Designing a nanobody against a Rhodobacterales AMP-binding protein

The target is an AMP-binding protein from Rhodobacterales, possibly a single domain of it.

Its sequence: MAAQALAQDPDALALIDLTGAERRDISYGDLAEMVDGLARYLLTRIQPGDRVGVLLSQSPWCAAAHLAIWKLGAISVPLFKLFKRDALASRAGDAGVSFVLTDPEGAELLGDLAEAVMVDQGSLPG

The starting binder, a nanobody of 116 residues: QVQLQESGGGLVQPGGSLRLSCAASGDISNYNSYGWYRQSPGKQRELVATILSNGFSFHVYSVKGRFTISRENAKNAWYLQMNSLKPEDTGVYYCHAYSRRGEDSWGQGTQVTVSS

Here is the predicted structure of the unmutated complex.
Amino acid sequence: MAAQALAQDPDALALIDLTGAERRDISYGDLAEMVDGLARYLLTRIQPGDRVGVLLSQSPWCAAAHLAIWKLGAISVPLFKLFKRDALASRAGDAGVSFVLTDPEGAELLGDLAEAVMVDQGSLPG
Amino acid sequence: QVQLQESGGGLVQPGGSLRLSCAASGDISNYNSYGWYRQSPGKQRELVATILSNGFSFHVYSVKGRFTISRENAKNAWYLQMNSLKPEDTGVYYCHAYSRRGEDSWGQGTQVTVSS
């Protein structure tokens, strides 16, 4: 149900992604698709009330990750790439994080200290 | 009713490559999530990779840099290119699709065995 009750026009602009070489406009429909796809996976891994780390730079996936976690009644725990590995592990441990949604850069920072699923921006639609 | 059929599995040496294909029959116009899961002996089925209709994707860390998911809109098919295969990649690989209406579709599975 991510954003379904809130989105009146799925083609309307929700986010502008400036993280790559080119501007990419993200519609409410795109965001909802990302949220629903990620939430479908999360249903196999988490229960309501679980804590899920989010170690992502600001990006469309960062927004979708928080929304997907909240949609399932879980708790998102933001983590920051500026911290060193020991600080990340300590904060995730103190918060009781089950696993971390991240990207390749964040996964290298974590190493094997936390279970991670990596999101990818994908290539531009053809 | 949507039916999914995997192909491309088999026996391969460590370091080798395989390309899995999933072909969908029926009307998949309401589907927006296409993926691959795998199940090793004695373990639960786990995500490998998912690609969305808009091109965004996600995957488990253990396949980082080795596996690539892709989709061909015109053929109702999606693929998992598996490079640098390791013995721990051994298992049954299932293609998966998820619709906007909350419907899951699963293939029957294809065996991938990585052994010397």
């Amino acid at each position: 149900m991510a954003a379904q009750a809130l989105a009146q026009d799925p083609d309307a602009l929700a986010l502008i992604d400036l993280t790559g070489a080119e501007r990419r406009d993200i519609s409410y429909g795109d965001l909802a698709e990302m949220v629903d796809g990620l939430a479908r996976y999360l249903l196999t891994r988490i229960q309501p009330g679980d804590r899920v780390g989010v170690l992502l730079s600001q990006s469309p996936w960062c927004a979708a990750a928080h929304l997907a976690i909240w949609k399932l009644g879980a708790i998102s725990v933001p983590l920051f790439k500026l911290f060193k590995r020991d600080a990340l592990a300590s904060r995730a441990g103190d918060a009781g994080v089950s696993f971390v949604l991240t990207d390749p850069e964040g996964a290298e920072l974590l190493g094997d200290l936390a279970e991670a699923v990596m999101v990818d921006q994908g290539s531009l639609p053809g | 009713q949507v039916q999914l059929q995997e192909s491309g599995g088999g026996l391969v040496q460590p370091g080798g490559s395989l390309r899995l294909s999933c072909a969908a029959s029926g009307d998949i116009s309401n589907y927006n999530s296409y993926g691959w899961y795998r199940q090793s002996p004695g373990k639960q089925r786990e995500l490998v990779a998912t690609i969305l209709s808009n091109g965004f994707s996600f995957h488990v860390y253990s396949v980082k840099g080795r596996f690539t998911i892709s989709r061909e809109n015109a053929k109702n098919a999606w693929y998992l290119q598996m490079n640098s295969l390791k013995p721990e990649d051994t298992g049954v690989y299932y293609c998966h699709a998820y619709s906007r209406r909350g419907e899951d579709s699963w293939g029957q599975g294809t065996q991938v065995t990585v052994s010397s």

The site spans helices bearing the target's Glu33, Met34, Arg40, Tyr41 and Trp61, strands bearing Asp17, Arg24 and Ala116 through Asp120, and the loop from Gln121 to Pro125. Numbering is sequential along each chain and follows no antibody scheme. Every structure and effect on binding here is a prediction model's presumably sensible guess, and none is measured. Each step alters the best design so far, called the incumbent.

1. What happens with glycine in place of Phe58, in the binder's CDR2? The change is expected to hurt greatly, and the starting design stays. Phe58 rests against the target's Gly37, Leu38, Tyr41, Trp61, Val117 and Val119, a largely hydrophobic patch. With glycine no reliable binding arrangement emerges, which suggests that the ring anchors the interface.

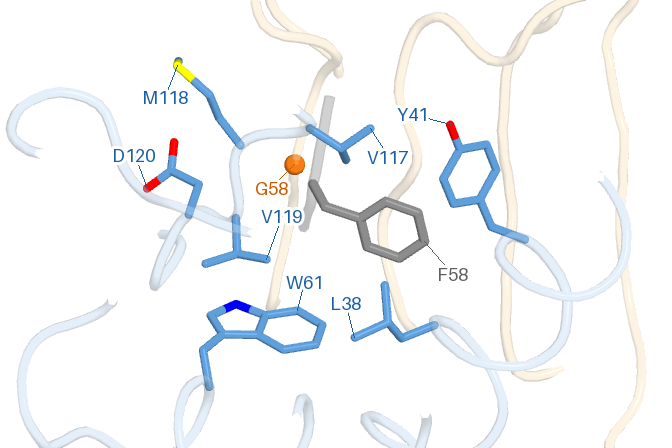
Glycine (orange) in place of binder Phe58 (gray), laid onto the earlier pose, with target residues including Leu38, Tyr41 and Trp61 in blue. Throughout, dashed lines are the polar contacts of just the one model drawn; the text goes by what most predictions agree on, which may be fewer bonds.

2. How about tyrosine in place of Phe58? This is also expected to hurt badly, and it is dropped. The ring survives, yet the binder can no longer be placed with confidence. The hydrophobic patch probably offers the added hydroxyl neither room nor a partner.

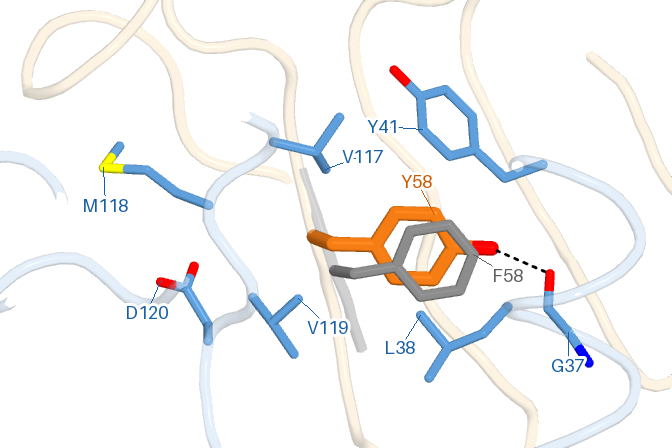
Tyrosine in place of binder Phe58, with the target's Leu38, Tyr41, Val117 and Val119.

3. What does glycine in place of Phe56, also in CDR2, do? It is expected to make little difference, so the incumbent stands. Phe56 lies against the target's Arg24, Ile26, Met34, Trp61 and Gln121, whereas glycine only grazes Trp61, Asp120, Ser123 and Leu124. The contacts do not explain why losing so much packing costs so little.

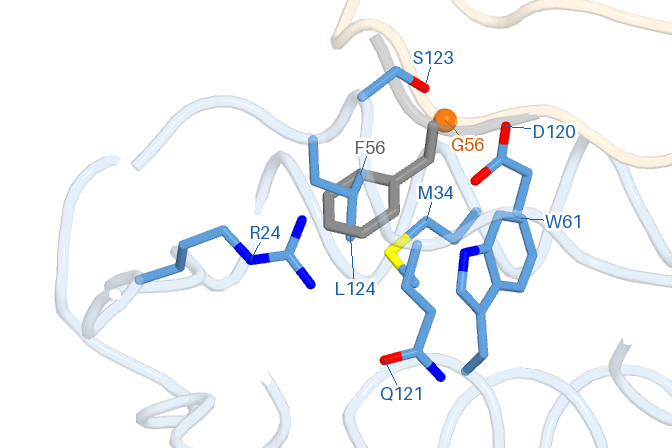
Glycine in place of binder Phe56, with the target's Arg24, Met34, Trp61 and Gln121.

4. What follows from tyrosine in place of Leu52 together with tryptophan in place of Ser53? This CDR2 pair is expected to hurt severely and is set aside. In the incumbent, Leu52 meets the target's Met34 and Trp61, and Ser53 brushes its Glu33. The variant has no dependable pose. Crowding against the helix is plausible, though either larger side chain could be responsible.

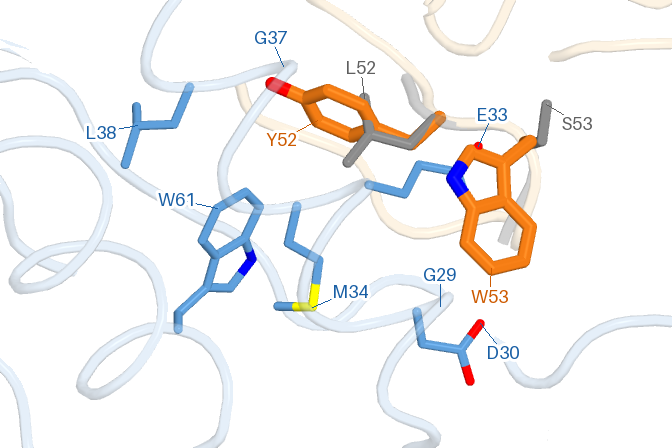
Tyrosine and tryptophan in place of binder Leu52 and Ser53, laid onto the earlier pose by the target's Glu33, Met34 and Trp61.

5. How does isoleucine in place of Phe56 fare? It is expected to hurt a great deal and is not kept. The ring's packing around the target's Met34 and Trp61 gives way to an uncertain complex. Since glycine is tolerated, lost packing alone cannot be the reason; a branched side chain may fit awkwardly where a flat ring lies comfortably.

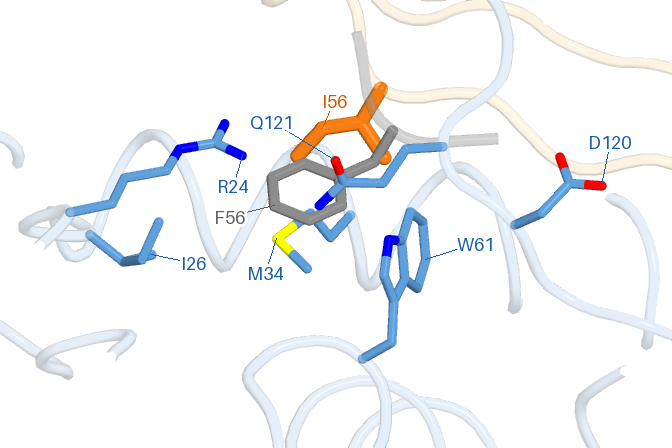
Isoleucine in place of binder Phe56, with the target's Ile26, Met34 and Trp61.

6. And threonine in place of Phe56? This too is expected to hurt heavily, leaving the incumbent as it is. Threonine is smaller and more polar than isoleucine, but again nothing trustworthy replaces the ring's contacts. Both residues branch next to the backbone, which may strain the loop.

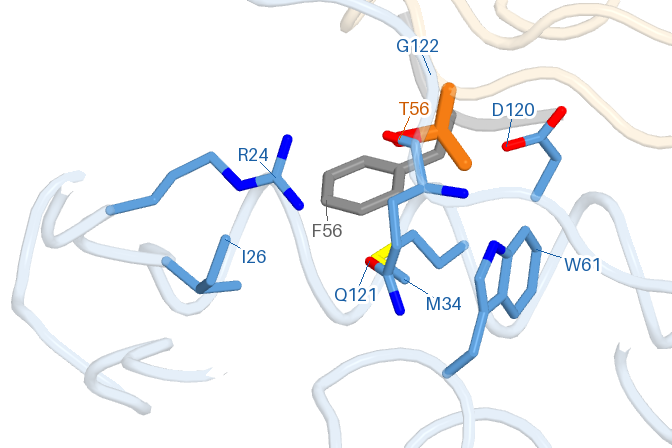
Threonine in place of binder Phe56, laid onto the earlier pose by the target's Arg24, Met34 and Trp61.

7. What comes of glycine in place of both Leu52 and Ser57, in CDR2? Together they are expected to hurt sharply, and neither is retained. Leu52 covers the target's Met34 and Trp61, while Ser57 forms a backbone-to-backbone hydrogen bond with its Asp120. The variant's placement is unresolved. Glycine could still make that bond, so lost leucine packing or a floppier loop may be the cause.

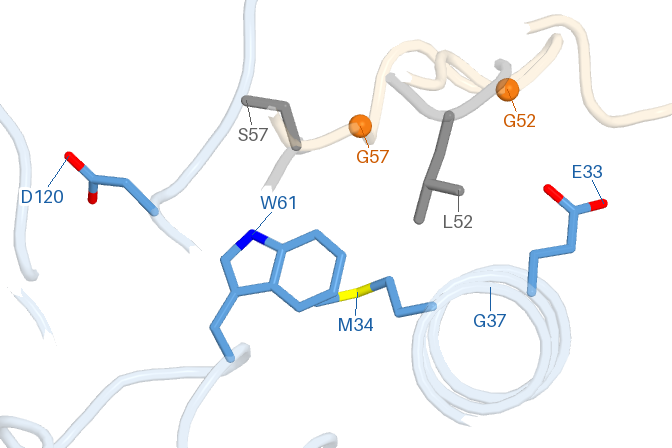
Glycine in place of binder Leu52 and Ser57, with the target's Met34, Trp61 and Asp120.

8. Where does leucine in place of Phe56 lead? The change is expected to hurt greatly and is discarded. The contacts around the target's Met34 and Trp61 again yield to an unreliable pose. Leucine branches farther from the backbone, so the position of the branch cannot be the whole story. Perhaps this space accepts a flat ring or no side chain more readily than other shapes.

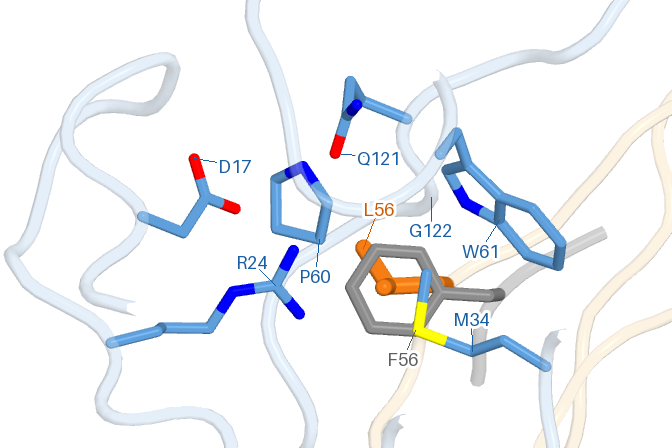
Leucine in place of binder Phe56, with the target's Arg24, Met34 and Trp61.

9. What about tyrosine in place of Phe56? It is expected to help greatly, and this design becomes the incumbent. The ring keeps its packing against the target's Arg24, Ile26, Met34, Trp61 and Gln121 and adds a hydrogen bond to Asp17. A carboxylate is a good acceptor for a hydroxyl, which likely explains why the same substitution fares so differently at binder positions 56 and 58.

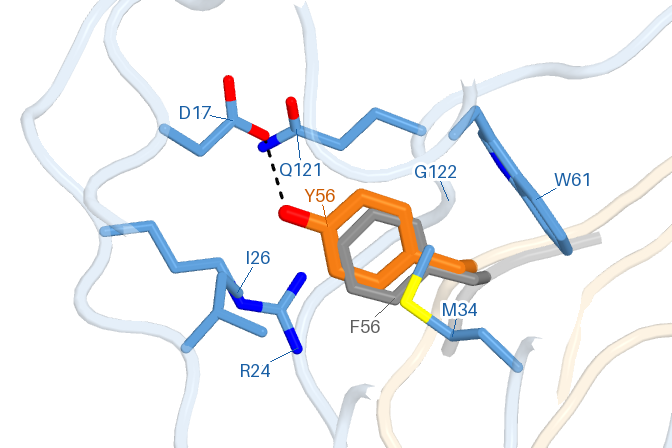
Tyrosine in place of binder Phe56, with the target's Asp17, Arg24, Met34 and Trp61.

10. What is the effect of asparagine in place of Gly55, next door in CDR2? This is expected to help, and it joins Tyr56 in the incumbent. Glycine only skims the target's Arg24 and the loop from Gln121 to Pro125. Asparagine hydrogen-bonds to the backbone of that loop's Ser123 and Leu124, so its amide seems well matched to the exposed peptide groups.

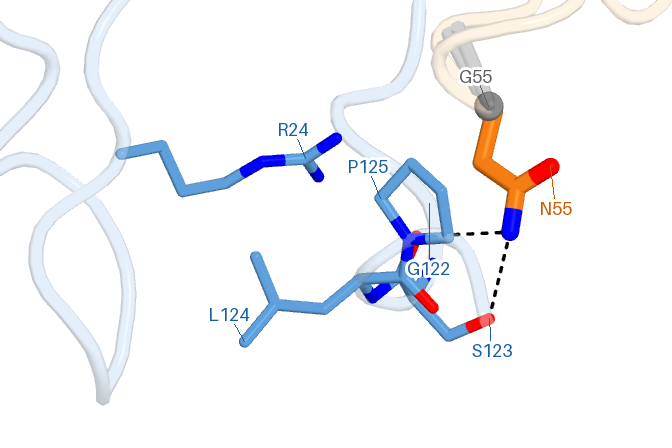
Asparagine in place of binder Gly55, with the target's Ser123, Leu124 and Pro125.

11. How does the design respond to isoleucine in place of both Tyr56 and Ser57? The pair is expected to hurt badly, so the incumbent holds. Tyr56 supplies ring packing and the bond to the target's Asp17, and the backbone of Ser57 bonds to its Trp61 and Asp120. No convincing complex remains. Step 5 makes position 56 a suspect, but the two changes are not separated here.

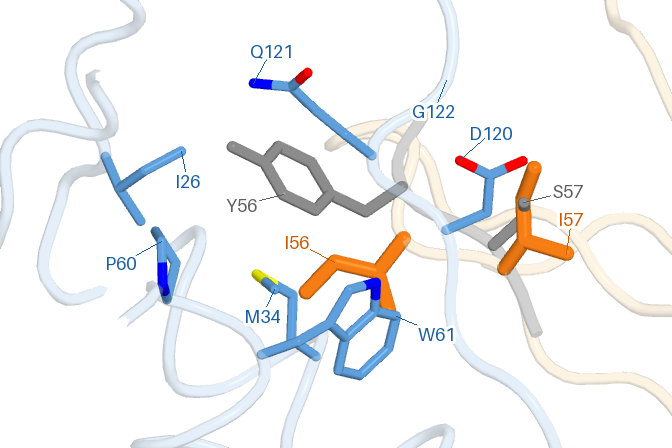
Isoleucine in place of binder Tyr56 and Ser57, laid onto the earlier pose by the target's Met34, Trp61 and Asp120.

12. What happens with glutamate in place of Ser33 in CDR1 and asparagine in place of Ser57 in CDR2? They are expected to help, and both are carried forward. At binder position 33, a hydrogen bond to the target's Arg40 becomes a salt bridge, and the binder's Tyr98 gains a hydrogen bond to the same arginine. Asn57 preserves the backbone bonds to the target's Trp61 and Asp120 while also resting against Asp120. Charge pairing, closer packing or both may account for the gain.

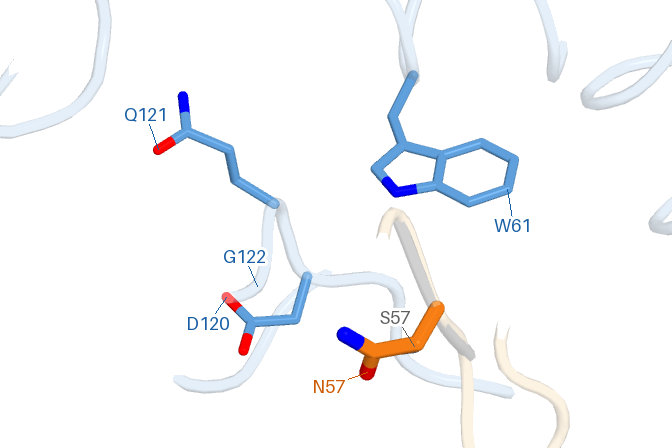
Asparagine in place of binder Ser57, with the target's Trp61 and Asp120.

13. What of asparagine in place of Tyr56, with tryptophan in place of His59? These CDR2 changes are expected to hurt severely and are left behind. Asn56 trades the ring packing and the bond to the target's Asp17 for a hydrogen bond to its Arg24. His59 lies against the target's Met118 and pairs with its backbone, whereas tryptophan merely brushes Val119 and Asp120. The binder's Asn32, Asn55 and Asn57 also lose hydrogen bonds, suggesting a broad loosening that cannot be assigned to either change alone.

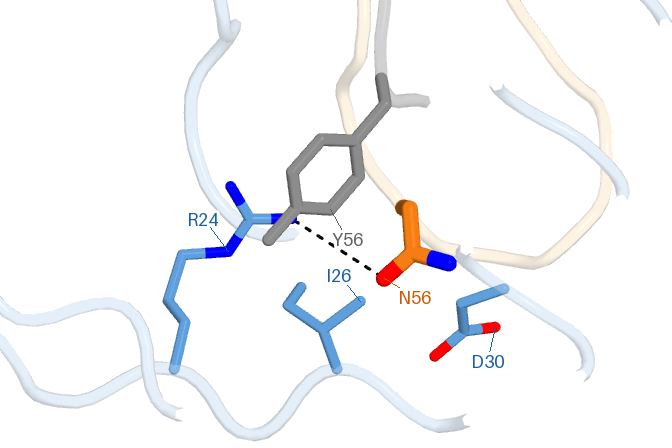
Asparagine in place of binder Tyr56, with the old binder laid onto the new pose by the target's Arg24, Ile26 and Asp30.

14. How does leucine in place of Asn55 turn out? It is expected to hurt a great deal, so asparagine stays. In the incumbent, Asn55 bonds to the backbone and side chain of the target's Ser123 and leans on Pro125. Leucine, similar in size but nonpolar, makes only glancing contact with the target's Arg24, Asp30 and Gly122. The binder shifts, its Leu52 moving from the target's Met34 to Gly37 and its Asn32 and Asn54 losing contacts. The amide probably helps hold CDR2 in position.

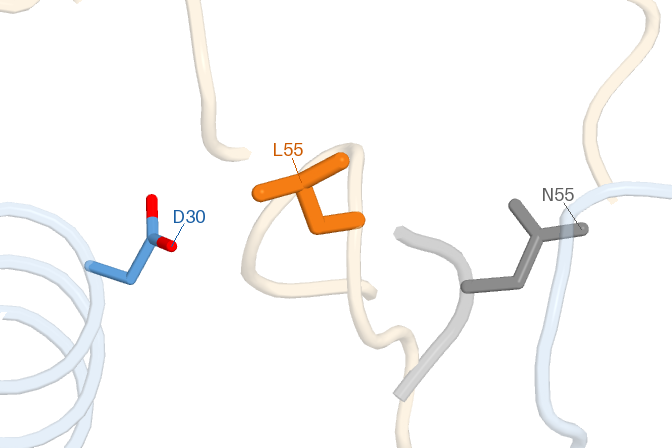
Leucine in place of binder Asn55, with the old binder laid onto the new pose by the target's Asp30.

15. What do arginine in place of Asn54 and isoleucine in place of Asn57 bring to CDR2? The combination is expected to hurt and is not adopted. Arg54 keeps the backbone bond to the target's Arg24, bonds to the backbone of Asp25, lies against Ile26 and forms a salt bridge with Asp30. The binder's Leu52 and Ser53 gain contacts too. However, Ile57 loses the backbone bonds to the target's Trp61 and Asp120, and the binder's Asn55 and Tyr56 give up some contact with the target's loop. Those losses appear to outweigh the gains, though Arg54 is never tried alone.

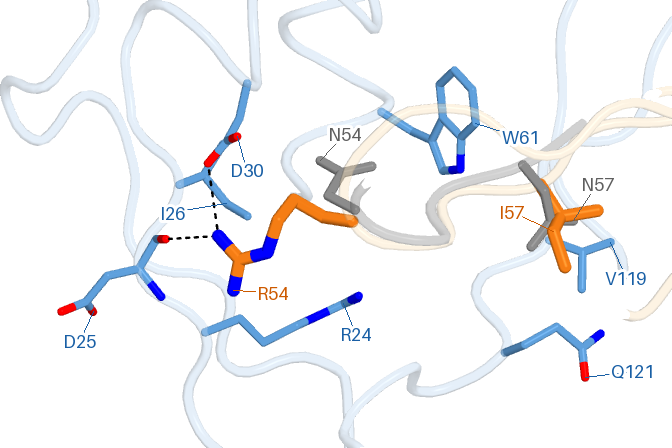
Arginine and isoleucine in place of binder Asn54 and Asn57, with the target's Arg24, Asp25, Asp30 and Trp61.

16. What does isoleucine in place of Tyr56 do by itself? It is expected to hurt heavily, and tyrosine remains. Without the ring and its bond to the target's Asp17, the binder has no well-defined placement. The changes adopted since step 5 apparently do not make isoleucine acceptable here.

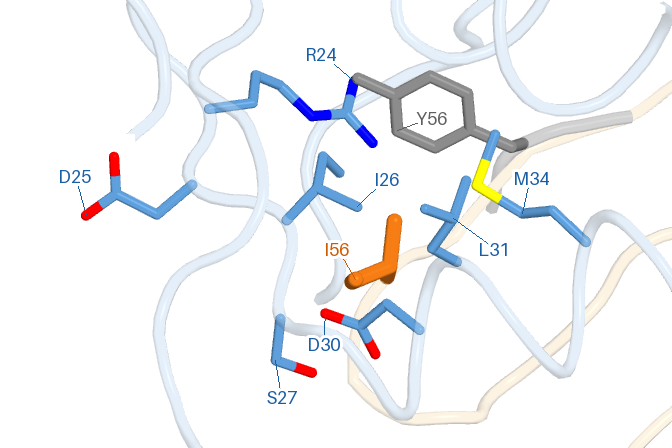
Isoleucine in place of binder Tyr56, laid onto the earlier pose by the target's Arg24, Ile26 and Met34.

17. What results from glycine in place of Arg100, in CDR3? The change is expected to hurt, so the incumbent keeps its arginine. Arg100 forms a salt bridge with the target's Glu33, while glycine has no lasting contact. The binder's Tyr56 gains packing against the target's Pro60, but its Asn32 and Asn55 lose hydrogen bonds to the target's Glu33 and Ser123, respectively. The charge pair may steady the wider interface.

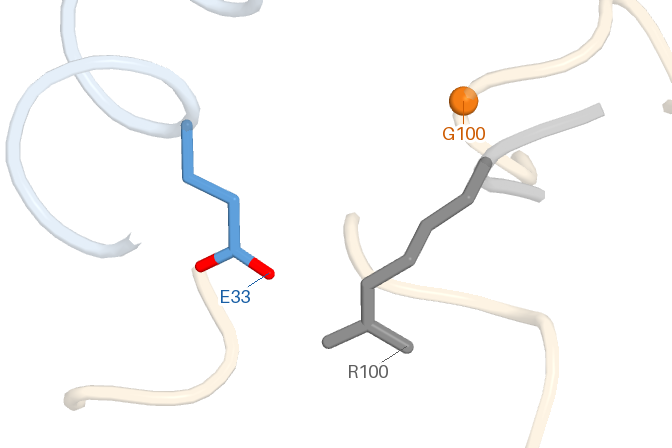
Glycine in place of binder Arg100, with the target's Glu33.

The best design overall comes from step 12 and is predicted to bind far better than the start. It has glutamate in place of Ser33, asparagine in place of Gly55, tyrosine in place of Phe56 and asparagine in place of Ser57.

Its sequence: QVQLQESGGGLVQPGGSLRLSCAASGDISNYNEYGWYRQSPGKQRELVATILSNNYNFHVYSVKGRFTISRENAKNAWYLQMNSLKPEDTGVYYCHAYSRRGEDSWGQGTQVTVSS

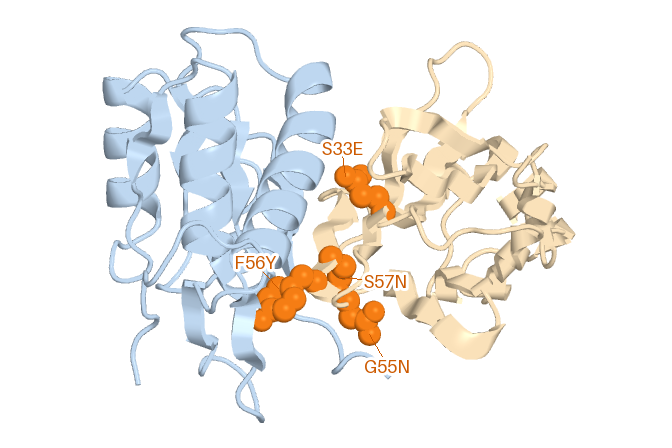
The whole final complex, with the target pale blue, the binder pale orange and the side chains that differ from the start as orange spheres.

What, then, does this target want from a binder? The predictions favor an interface built on CDR2, with phenylalanine at position 58 on the hydrophobic patch and tyrosine at 56, where its hydroxyl reaches the target's Asp17. They favor asparagine at 55 to hydrogen-bond with the target's Ser123, and residues at 57 and 59 that preserve backbone pairing with its Asp120 and Met118, as asparagine and histidine do. Around that core they favor complementary charges: arginine at 100 opposite the target's Glu33 and, on evidence shared with Asn57, glutamate at binder position 33 opposite the target's Arg40.

The predictions disfavor glycine or tyrosine at 58, isoleucine, leucine or threonine at 56, leucine at 55 and glycine at 100. From paired changes only, they also caution against bulky aromatics at 52 and 53, tryptophan at 59, and glycine or isoleucine at 57.